The target was a putative transcriptional regulator from Neorhizobium: MATLRINIATASDIIADFEASRNPGKPTYSFATWQDLHAALTPNRVAILAAMKNRGGMTMREVSRLVKRDFRPVHADLAGLLKIGLLDRHEAGVIFPYTDVHIDISDISKAA

The starting binder was a nanobody of 112 residues: EVQLVESGGGLVQAGGSLRLSCVASGISLAYGRTAWYRQPPGNERDWVATILSDLPLYADSVKGRFTVSRDNAKNTLYLQMNSLEPEDTATYYCWDNFKQIWGQGTLVTVSS

Co-folded model of the target and the binder:
Amino acid sequence: MATLRINIATASDIIADFEASRNPGKPTYSFATWQDLHAALTPNRVAILAAMKNRGGMTMREVSRLVKRDFRPVHADLAGLLKIGLLDRHEAGVIFPYTDVHIDISDISKAA
Amino acid sequence: EVQLVESGGGLVQAGGSLRLSCVASGISLAYGRTAWYRQPPGNERDWVATILSDLPLYADSVKGRFTVSRDNAKNTLYLQMNSLEPEDTATYYCWDNFKQIWGQGTLVTVSS
Repeated sequence: MATLRINIATASDIIADFEASRNPGKPTYSFATWQDLHAALTPNRVAILAAMKNRGGMTMREVSRLVKRDFRPVHADLAGLLKIGLLDRHEAGVIFPYTDVHIDISDISKAA
Repeated sequence: EVQLVESGGGLVQAGGSLRLSCVASGISLAYGRTAWYRQPPGNERDWVATILSDLPLYADSVKGRFTVSRDNAKNTLYLQMNSLEPEDTATYYCWDNFKQIWGQGTLVTVSS
């Protein structure tokens, strides 16, 4: 899996897409609002994802050392990212199984 | 491994009610990217309902009769179907947009 796609989708966008097409679009992680996206993708969490790209599975302590931050706040960030499904569990700990991240905010005016 | 498992289908007379369940494992349903679809016999799959964050969304054909909801503690998506009609006869599927996976489906038959 190469690219993680993230956007903000409105109710009417989702309804129109699903009613116009039987097949789902490209796999995309959609937030309902900018506030949800902002809460989920804090600068610290984005830095974690950026550091984990292309590295395979890692322990949470390895992630803490990689981003040079204290373990407790890094553990909290990783738990949050696991909860929303942006990180996956792995036998070695956690994994970010993407090589690139594409965030489309062209619809930001609809989410405000 | 990510799985979606539907249950609760069966035979029901027109005017009756059924409640479908979709239990997820390997992902959290807390953020609403999971949808209900249905495939009538001999036809293509059609979107039925989804929940985006805390906002339920419905196809026009089921508005007022169906209610989608989510129990985060049980990691389960529900579809309450009331005032069932023969046209509601279909295999009902749970689908996750981000992981691009379908459940096995649960058959609903509505007799006149």

The site combined a target helix bearing Ile14, Ile15 and Phe18, a strand running from Thr28 to Phe31, and a patch around Lys83 and Ile84. The nanobody's CDR2 loop lay against the helix, CDR3 met the strand, and CDR1 reached the patch. Every structure and outcome described here was computed, and none was measured.

The first variant combined Y31F, F98W and Q100R. Binder Tyr31 had rested on target Ile84, Phe98 on target Leu4, Tyr29 and Tyr98, and Gln100 on target Pro27. For these swaps, predicted binding was lower, and the starting design stayed. No reliable pose emerged, so the contacts could not explain the loss.

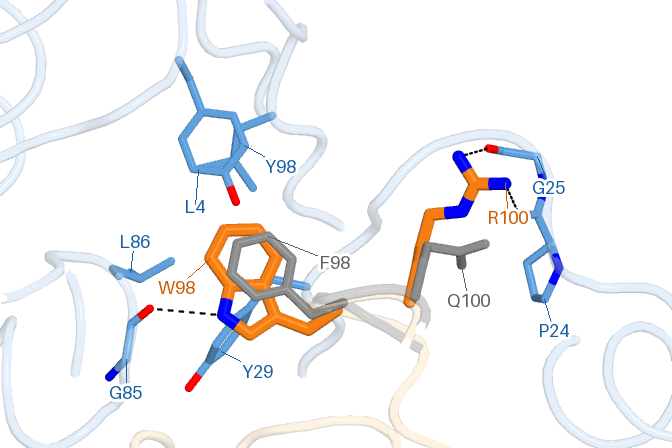
F98W and Q100R near target Leu4, Pro24, Tyr29 and Tyr98, with old side chains gray, new ones orange and target residues blue. The close-ups each come from a single predicted structure, whose polar contacts are dashed; the text goes by what most predictions agree on, which may be fewer bonds.

L52N replaced a CDR2 leucine that touched target Ile14 and Ala32. Following this swap, the target was expected to be bound less well than by the starting design. The variant could not be placed with confidence, but a polar amide was plausibly a poor substitute against those nonpolar side chains.

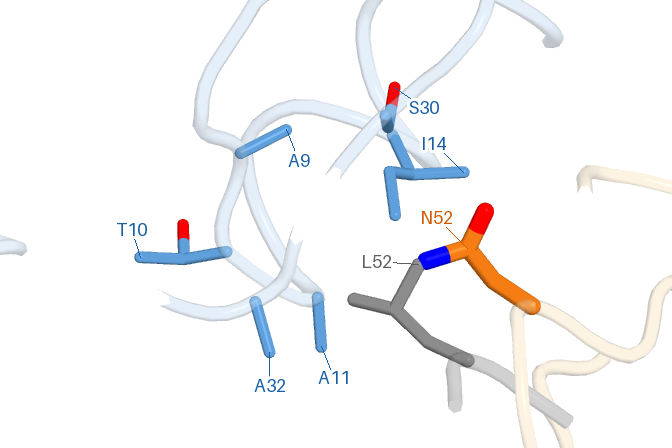
L52N beside target Ile14, Ser30 and Ala32.

S53G removed a CDR2 side chain that grazed target Ala32 and Asp36. In this variant, the modelled interaction was strengthened, making it the best design so far. Gly53 only brushed target Ala32, but binder Gly32 gained a backbone-to-backbone hydrogen bond with target Ser30, and binder Lys99 bonded to the backbone of target Gly85. Glycine's flexibility may have let the loops settle more closely.

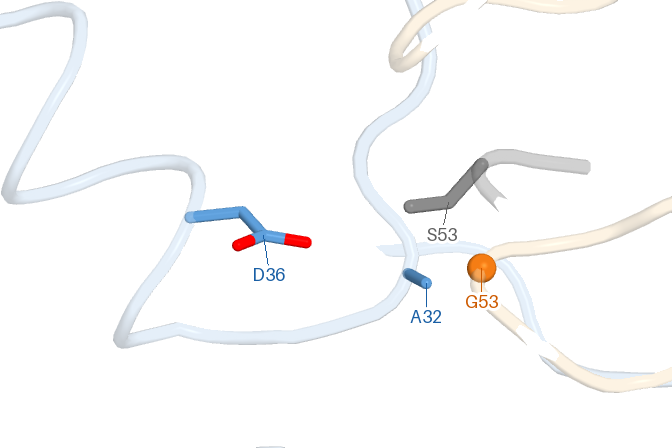
S53G next to target Ala32 and Asp36.

R33E reversed the charge of a CDR1 arginine that lay against target Ile14, Asp17 and Ser30 and formed a salt bridge with Asp17. Compared with the best design so far, this binder showed essentially no change in predicted affinity and was not kept. Glu33 touched target Ile14 and Phe18, binder Leu52 gained target Ser30 and Phe31, and binder Asn97 lost its hydrogen bond to target Thr28. New packing perhaps offset the lost polar bonds.

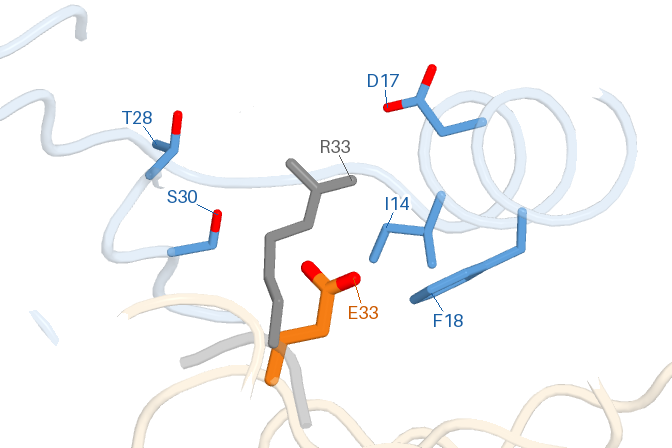
R33E among target Ile14, Asp17, Phe18 and Ser30.

R33E was then combined with T34L and L57V. Binder Arg33 had paired with target Asp17, Thr34 had no lasting target contact, and Leu57 in CDR2 covered target Ala11, Ile14 and Ile15. Following these swaps, the nanobody was predicted to bind far more strongly, and all three were carried forward.

Glu33 rested on target Phe18, Val57 kept the leucine's partners, and Leu34 made no steady contact. Binder Thr50 gained target Ile14, while Leu52 gained target Ser30 and Phe31. Since R33E alone had been neutral, the gain seemed to need at least one of its companions, perhaps to adjust how the loops sat.

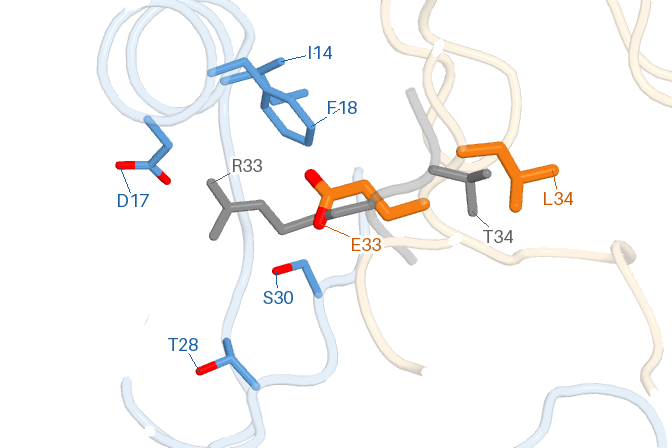
R33E and T34L with target Ile14, Asp17, Phe18 and Ser30.

Y31F removed the hydroxyl from the CDR1 tyrosine resting on target Ile84. Introduced into the best design so far, it produced no clear change in computed binding, and tyrosine stayed. The new ring touched target Phe31, Asp36, Ala40 and Ile84, suggesting that the ring could serve without its hydroxyl.

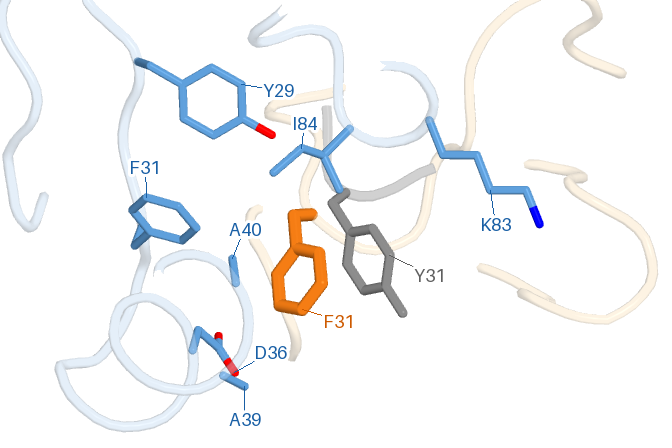
Binder swap Y31F among target Phe31, Asp36, Ala40 and Ile84.

Y31D exchanged the same tyrosine, still on target Ile84, for a short acidic residue. For this swap, predicted binding was far lower. Asp31 still touched target Ile84, and binder Gln100 gained a hydrogen bond to the backbone of target Gly25. That probably could not repay the cost of losing a broad ring and placing a charge against a nonpolar surface.

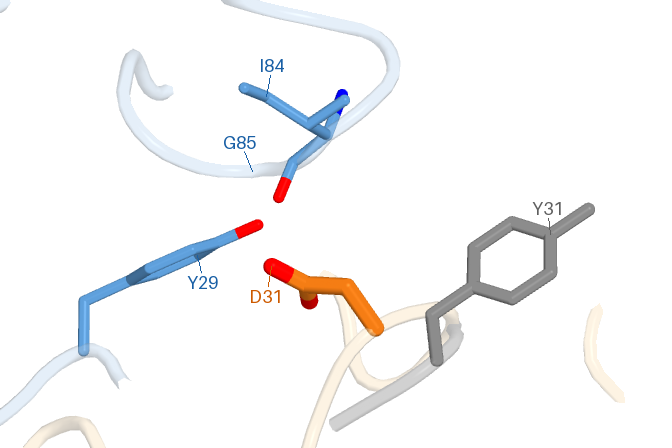
Y31D near target Tyr29, Ile84 and Gly85, with the old binder laid onto the new pose.

L52R changed the CDR2 leucine that now contacted target Ile14, Ser30, Phe31 and Ala32. Following this swap, the target was expected to be bound far worse than by the best design so far. There was no trustworthy pose to inspect, though both arginine and asparagine had now suggested that this position tolerated polar groups poorly.

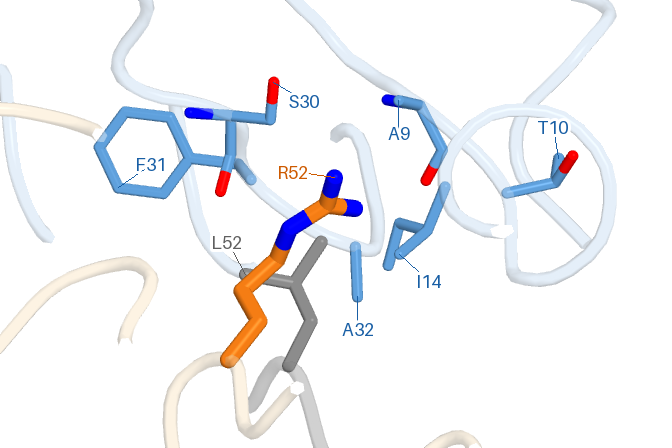
L52R beside target Ile14, Ser30, Phe31 and Ala32.

A30M lengthened a CDR1 alanine that touched target Lys83. In this variant, the predicted interaction was strengthened, and it became the best design so far. Met30 itself had no persistent target contact, while neighboring Tyr31 gained one with target Asp36. The benefit may have been indirect, as the contacts did little to explain it.

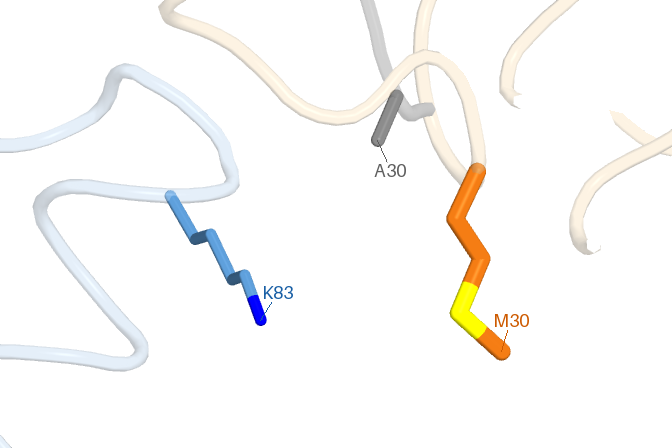
A30M near target Lys83.

S28T, E33R and K99R came together. Binder Ser28 had touched target Lys83 and shared a backbone hydrogen bond with it, Glu33 had touched target Phe18, and Lys99 had bonded to target Gly85 and Asp88. Compared with the best design so far, this binder showed a large loss of predicted affinity.

Arg99 kept both bonds and Arg33 regained the salt bridge to target Asp17, but Thr28 lost the backbone bond, and binder Ile27 left target Ile84. A loosened CDR1 was a possible cause, although no single swap could be blamed.

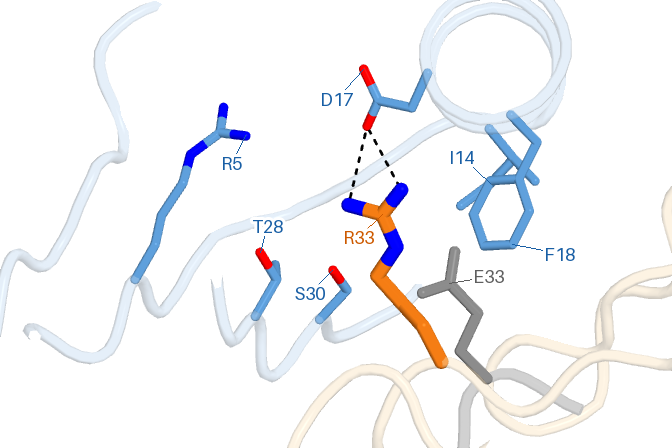
E33R among target Arg5, Ile14, Asp17 and Phe18.

Y31F was tried again with Met30 in place, the binder's tyrosine now touching target Phe31, Asp36, Ala40 and Ile84. Following the swap, the nanobody was predicted to bind about as strongly as before, and tyrosine was retained. Phenylalanine kept the same partners, again implying that the hydroxyl added little.

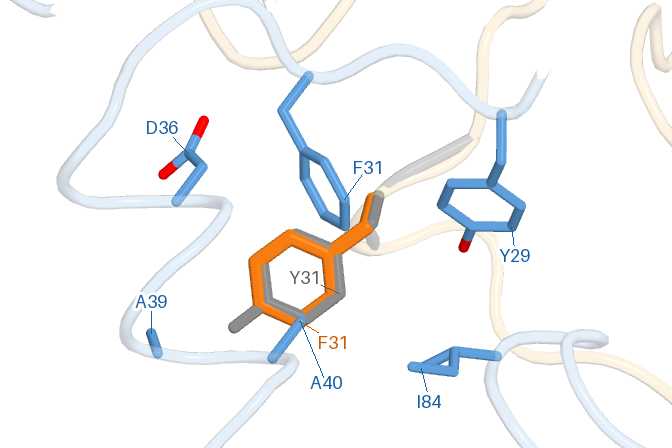
Binder swap Y31F with target Tyr29, Phe31, Asp36, Ala40 and Ile84.

Another variant joined Y31F to E33R and L55K. Binder Tyr31 had occupied the patch just described, Glu33 had met target Phe18, and Leu55 in CDR2 had covered target Ala11 and Ile14. Introduced into the best design so far, these swaps produced a large loss in modelled binding.

The pose shifted: binder Phe31 moved to target Ile14 and Ala32, Arg33 grazed target Gly85, Lys55 found no steady partner, and Ser28 lost its bond to target Lys83. Because Y31F alone was neutral, the new positive charges were the likelier cause.

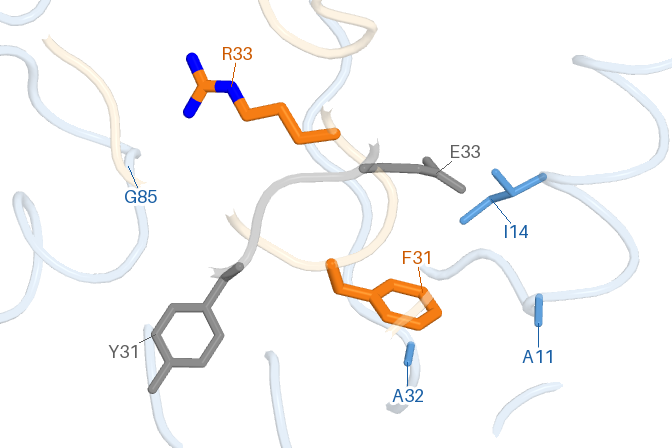
Y31F and E33R near target Ala11, Ile14, Ala32 and Gly85, with the old binder laid onto the new pose.

S28P, E33D and L55I altered the binder's serine on target Lys83, its glutamate on target Phe18, and its leucine on target Ala11 and Ile14. For this combination, computed binding was far lower. Asp33 kept target Phe18 and bonded to target Ser30, but Pro28 moved to target Gly85 and Ile55 only skimmed target Ala32. Binder Ile27 and Tyr31 also lost packing. These losses apparently outweighed new backbone bonds between CDR3 and target Thr28.

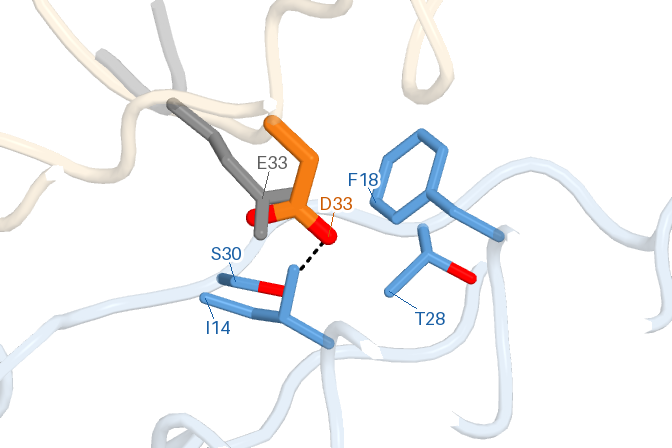
E33D beside target Ile14, Phe18, Thr28 and Ser30.

S28A, Y31H and K99T changed the binder's serine on target Lys83, its tyrosine in the target's Ile84 patch, and its lysine bonded to target Gly85 and Asp88. In this variant, the predicted interaction was greatly weakened. The binder shifted, leaving Ala28 barely on target Lys83, His31 on target Ile84 alone, and Thr99 grazing target Tyr98. Threonine could not replace the salt bridge, and changing several neighboring contacts at once probably unseated this side of the interface.

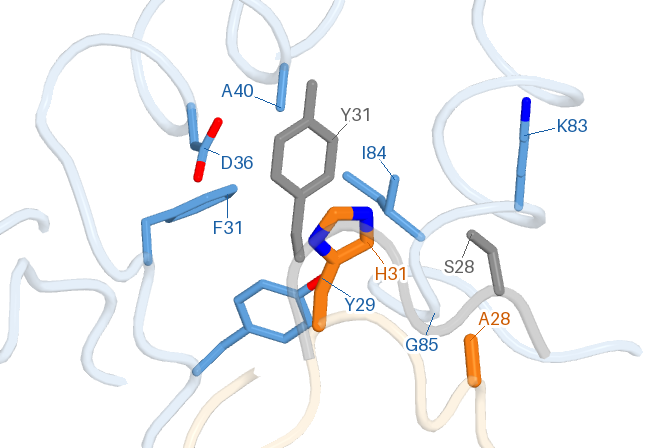
Y31H and S28A near target Phe31, Asp36, Lys83 and Ile84.

E33R, G53N and V57L replaced the binder's glutamate on target Phe18, its glycine near target Ala32 and Asp36, and its valine on target Ala11, Ile14 and Ile15. Compared with the best design so far, this binder showed a large drop in expected affinity.

Asn53 and Leu57 kept their predecessors' partners, and salt bridges formed from binder Arg33 to target Asp17 and from binder Glu44 to target Arg22. Yet binder Ile27 and Ser28 lost their hold on target Ile84 and Lys83, which may have mattered more than the added charge pairs.

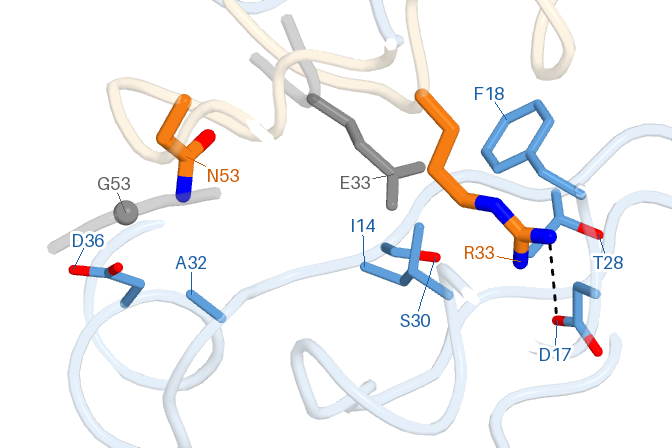
E33R and G53N with target Asp17, Phe18, Ala32 and Asp36.

N97L put a nonpolar side chain in place of the CDR3 asparagine touching target Phe18. Following this swap, the nanobody was predicted to bind more weakly. Leu97 still met that ring, but binder Glu33 no longer did, while binder Leu55 and Phe98 gained target Thr10 and Tyr98, respectively. Leucine may have disturbed the fit around the ring despite its suitable chemistry.

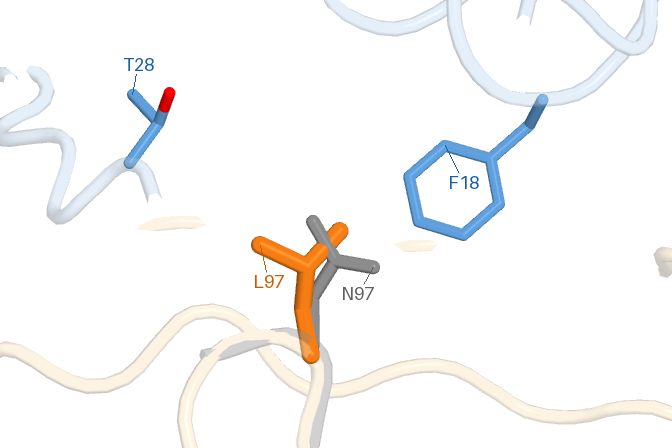
N97L next to target Phe18 and Thr28.

S28L, T50I and L52F enlarged three binder residues. Ser28 had held target Lys83, Thr50 had touched target Ile14 and Phe18, and Leu52 had spanned target Ile14 and Ser30 through Ala32. Introduced into the best design so far, the swaps produced a loss in predicted binding.

Leu28 kept the backbone bond and Phe52 added target Ala9, but Ile50 lost target Ile14. Binder Val57 also left target Ala11 and Ile14, and Ile27 left target Ile84. The added bulk possibly lifted neighboring residues off the surface.

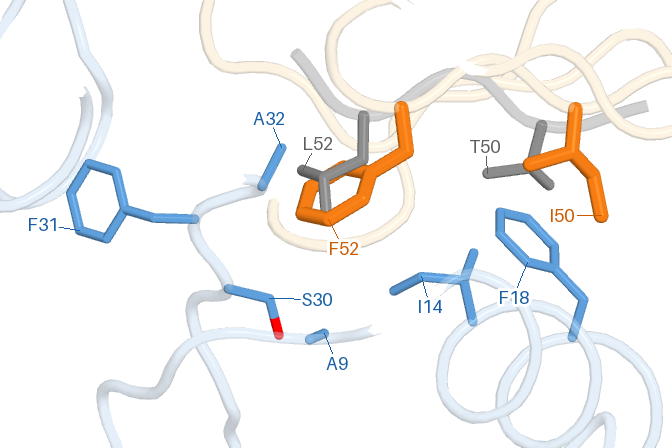
L52F and T50I among target Ala9, Ile14, Phe18 and Phe31.

L52M, N97Y and F98V changed that same CDR2 leucine, the binder's asparagine on target Phe18, and its phenylalanine on target Leu4, Thr28 and Tyr29. For these swaps, predicted binding was far lower. Without a dependable pose, the loss could not be traced to any contact or single swap.

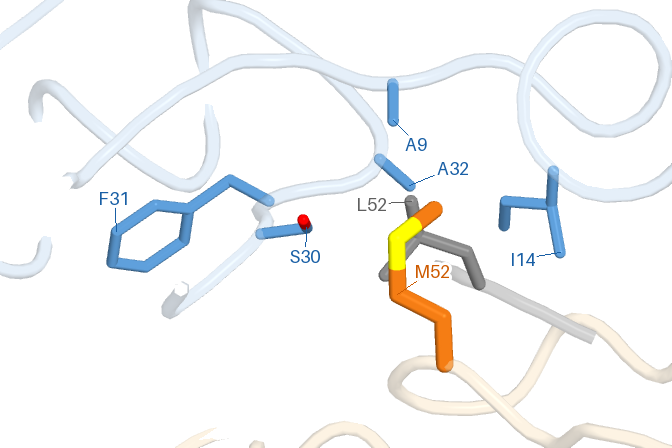
L52M beside target Ile14, Ser30, Phe31 and Ala32.

The best design overall carried A30M, R33E, T34L, S53G and L57V. It had a confidently modelled interface and was predicted to bind far better than the start.

Its sequence was: EVQLVESGGGLVQAGGSLRLSCVASGISLMYGELAWYRQPPGNERDWVATILGDLPVYADSVKGRFTVSRDNAKNTLYLQMNSLEPEDTATYYCWDNFKQIWGQGTLVTVSS

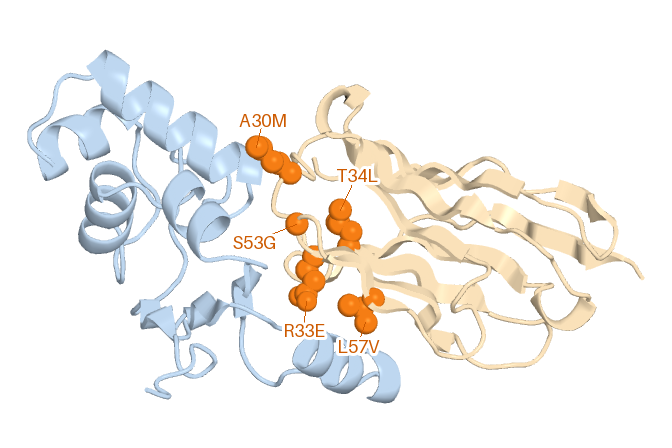
The whole final complex, with the target pale blue, the binder pale orange and the side chains that differ from the start as orange spheres.

The predictions favored a closely fitted, largely nonpolar surface over the target helix, with binder Thr50, Leu52, Leu55 and Val57 around target Ile14, and binder Glu33, Ala35, Tyr37, Trp47 and Asn97 around target Phe18. Leucine was preferred to polar or charged residues at binder position 52, and asparagine to leucine at 97. Glycine at 53 and methionine at 30 helped while making little direct contact. Glu33, Leu34 and Val57 were supported only as a group, and no variant that restored the salt bridge to target Asp17 came out ahead.

Across the rest of the site, the predictions favored tyrosine or phenylalanine at binder position 31 and strongly disfavored aspartate. The best design also kept binder Ile27 on target Ile84, Ser28 bonded to the backbone of target Lys83, Phe98 against the target strand, and Lys99 paired with target Asp88, although none of these was tested alone. The changes to avoid were those that put charge on the nonpolar patches, added bulk at several contacts at once, or gained new bonds while CDR1 slipped from target Lys83 and Ile84.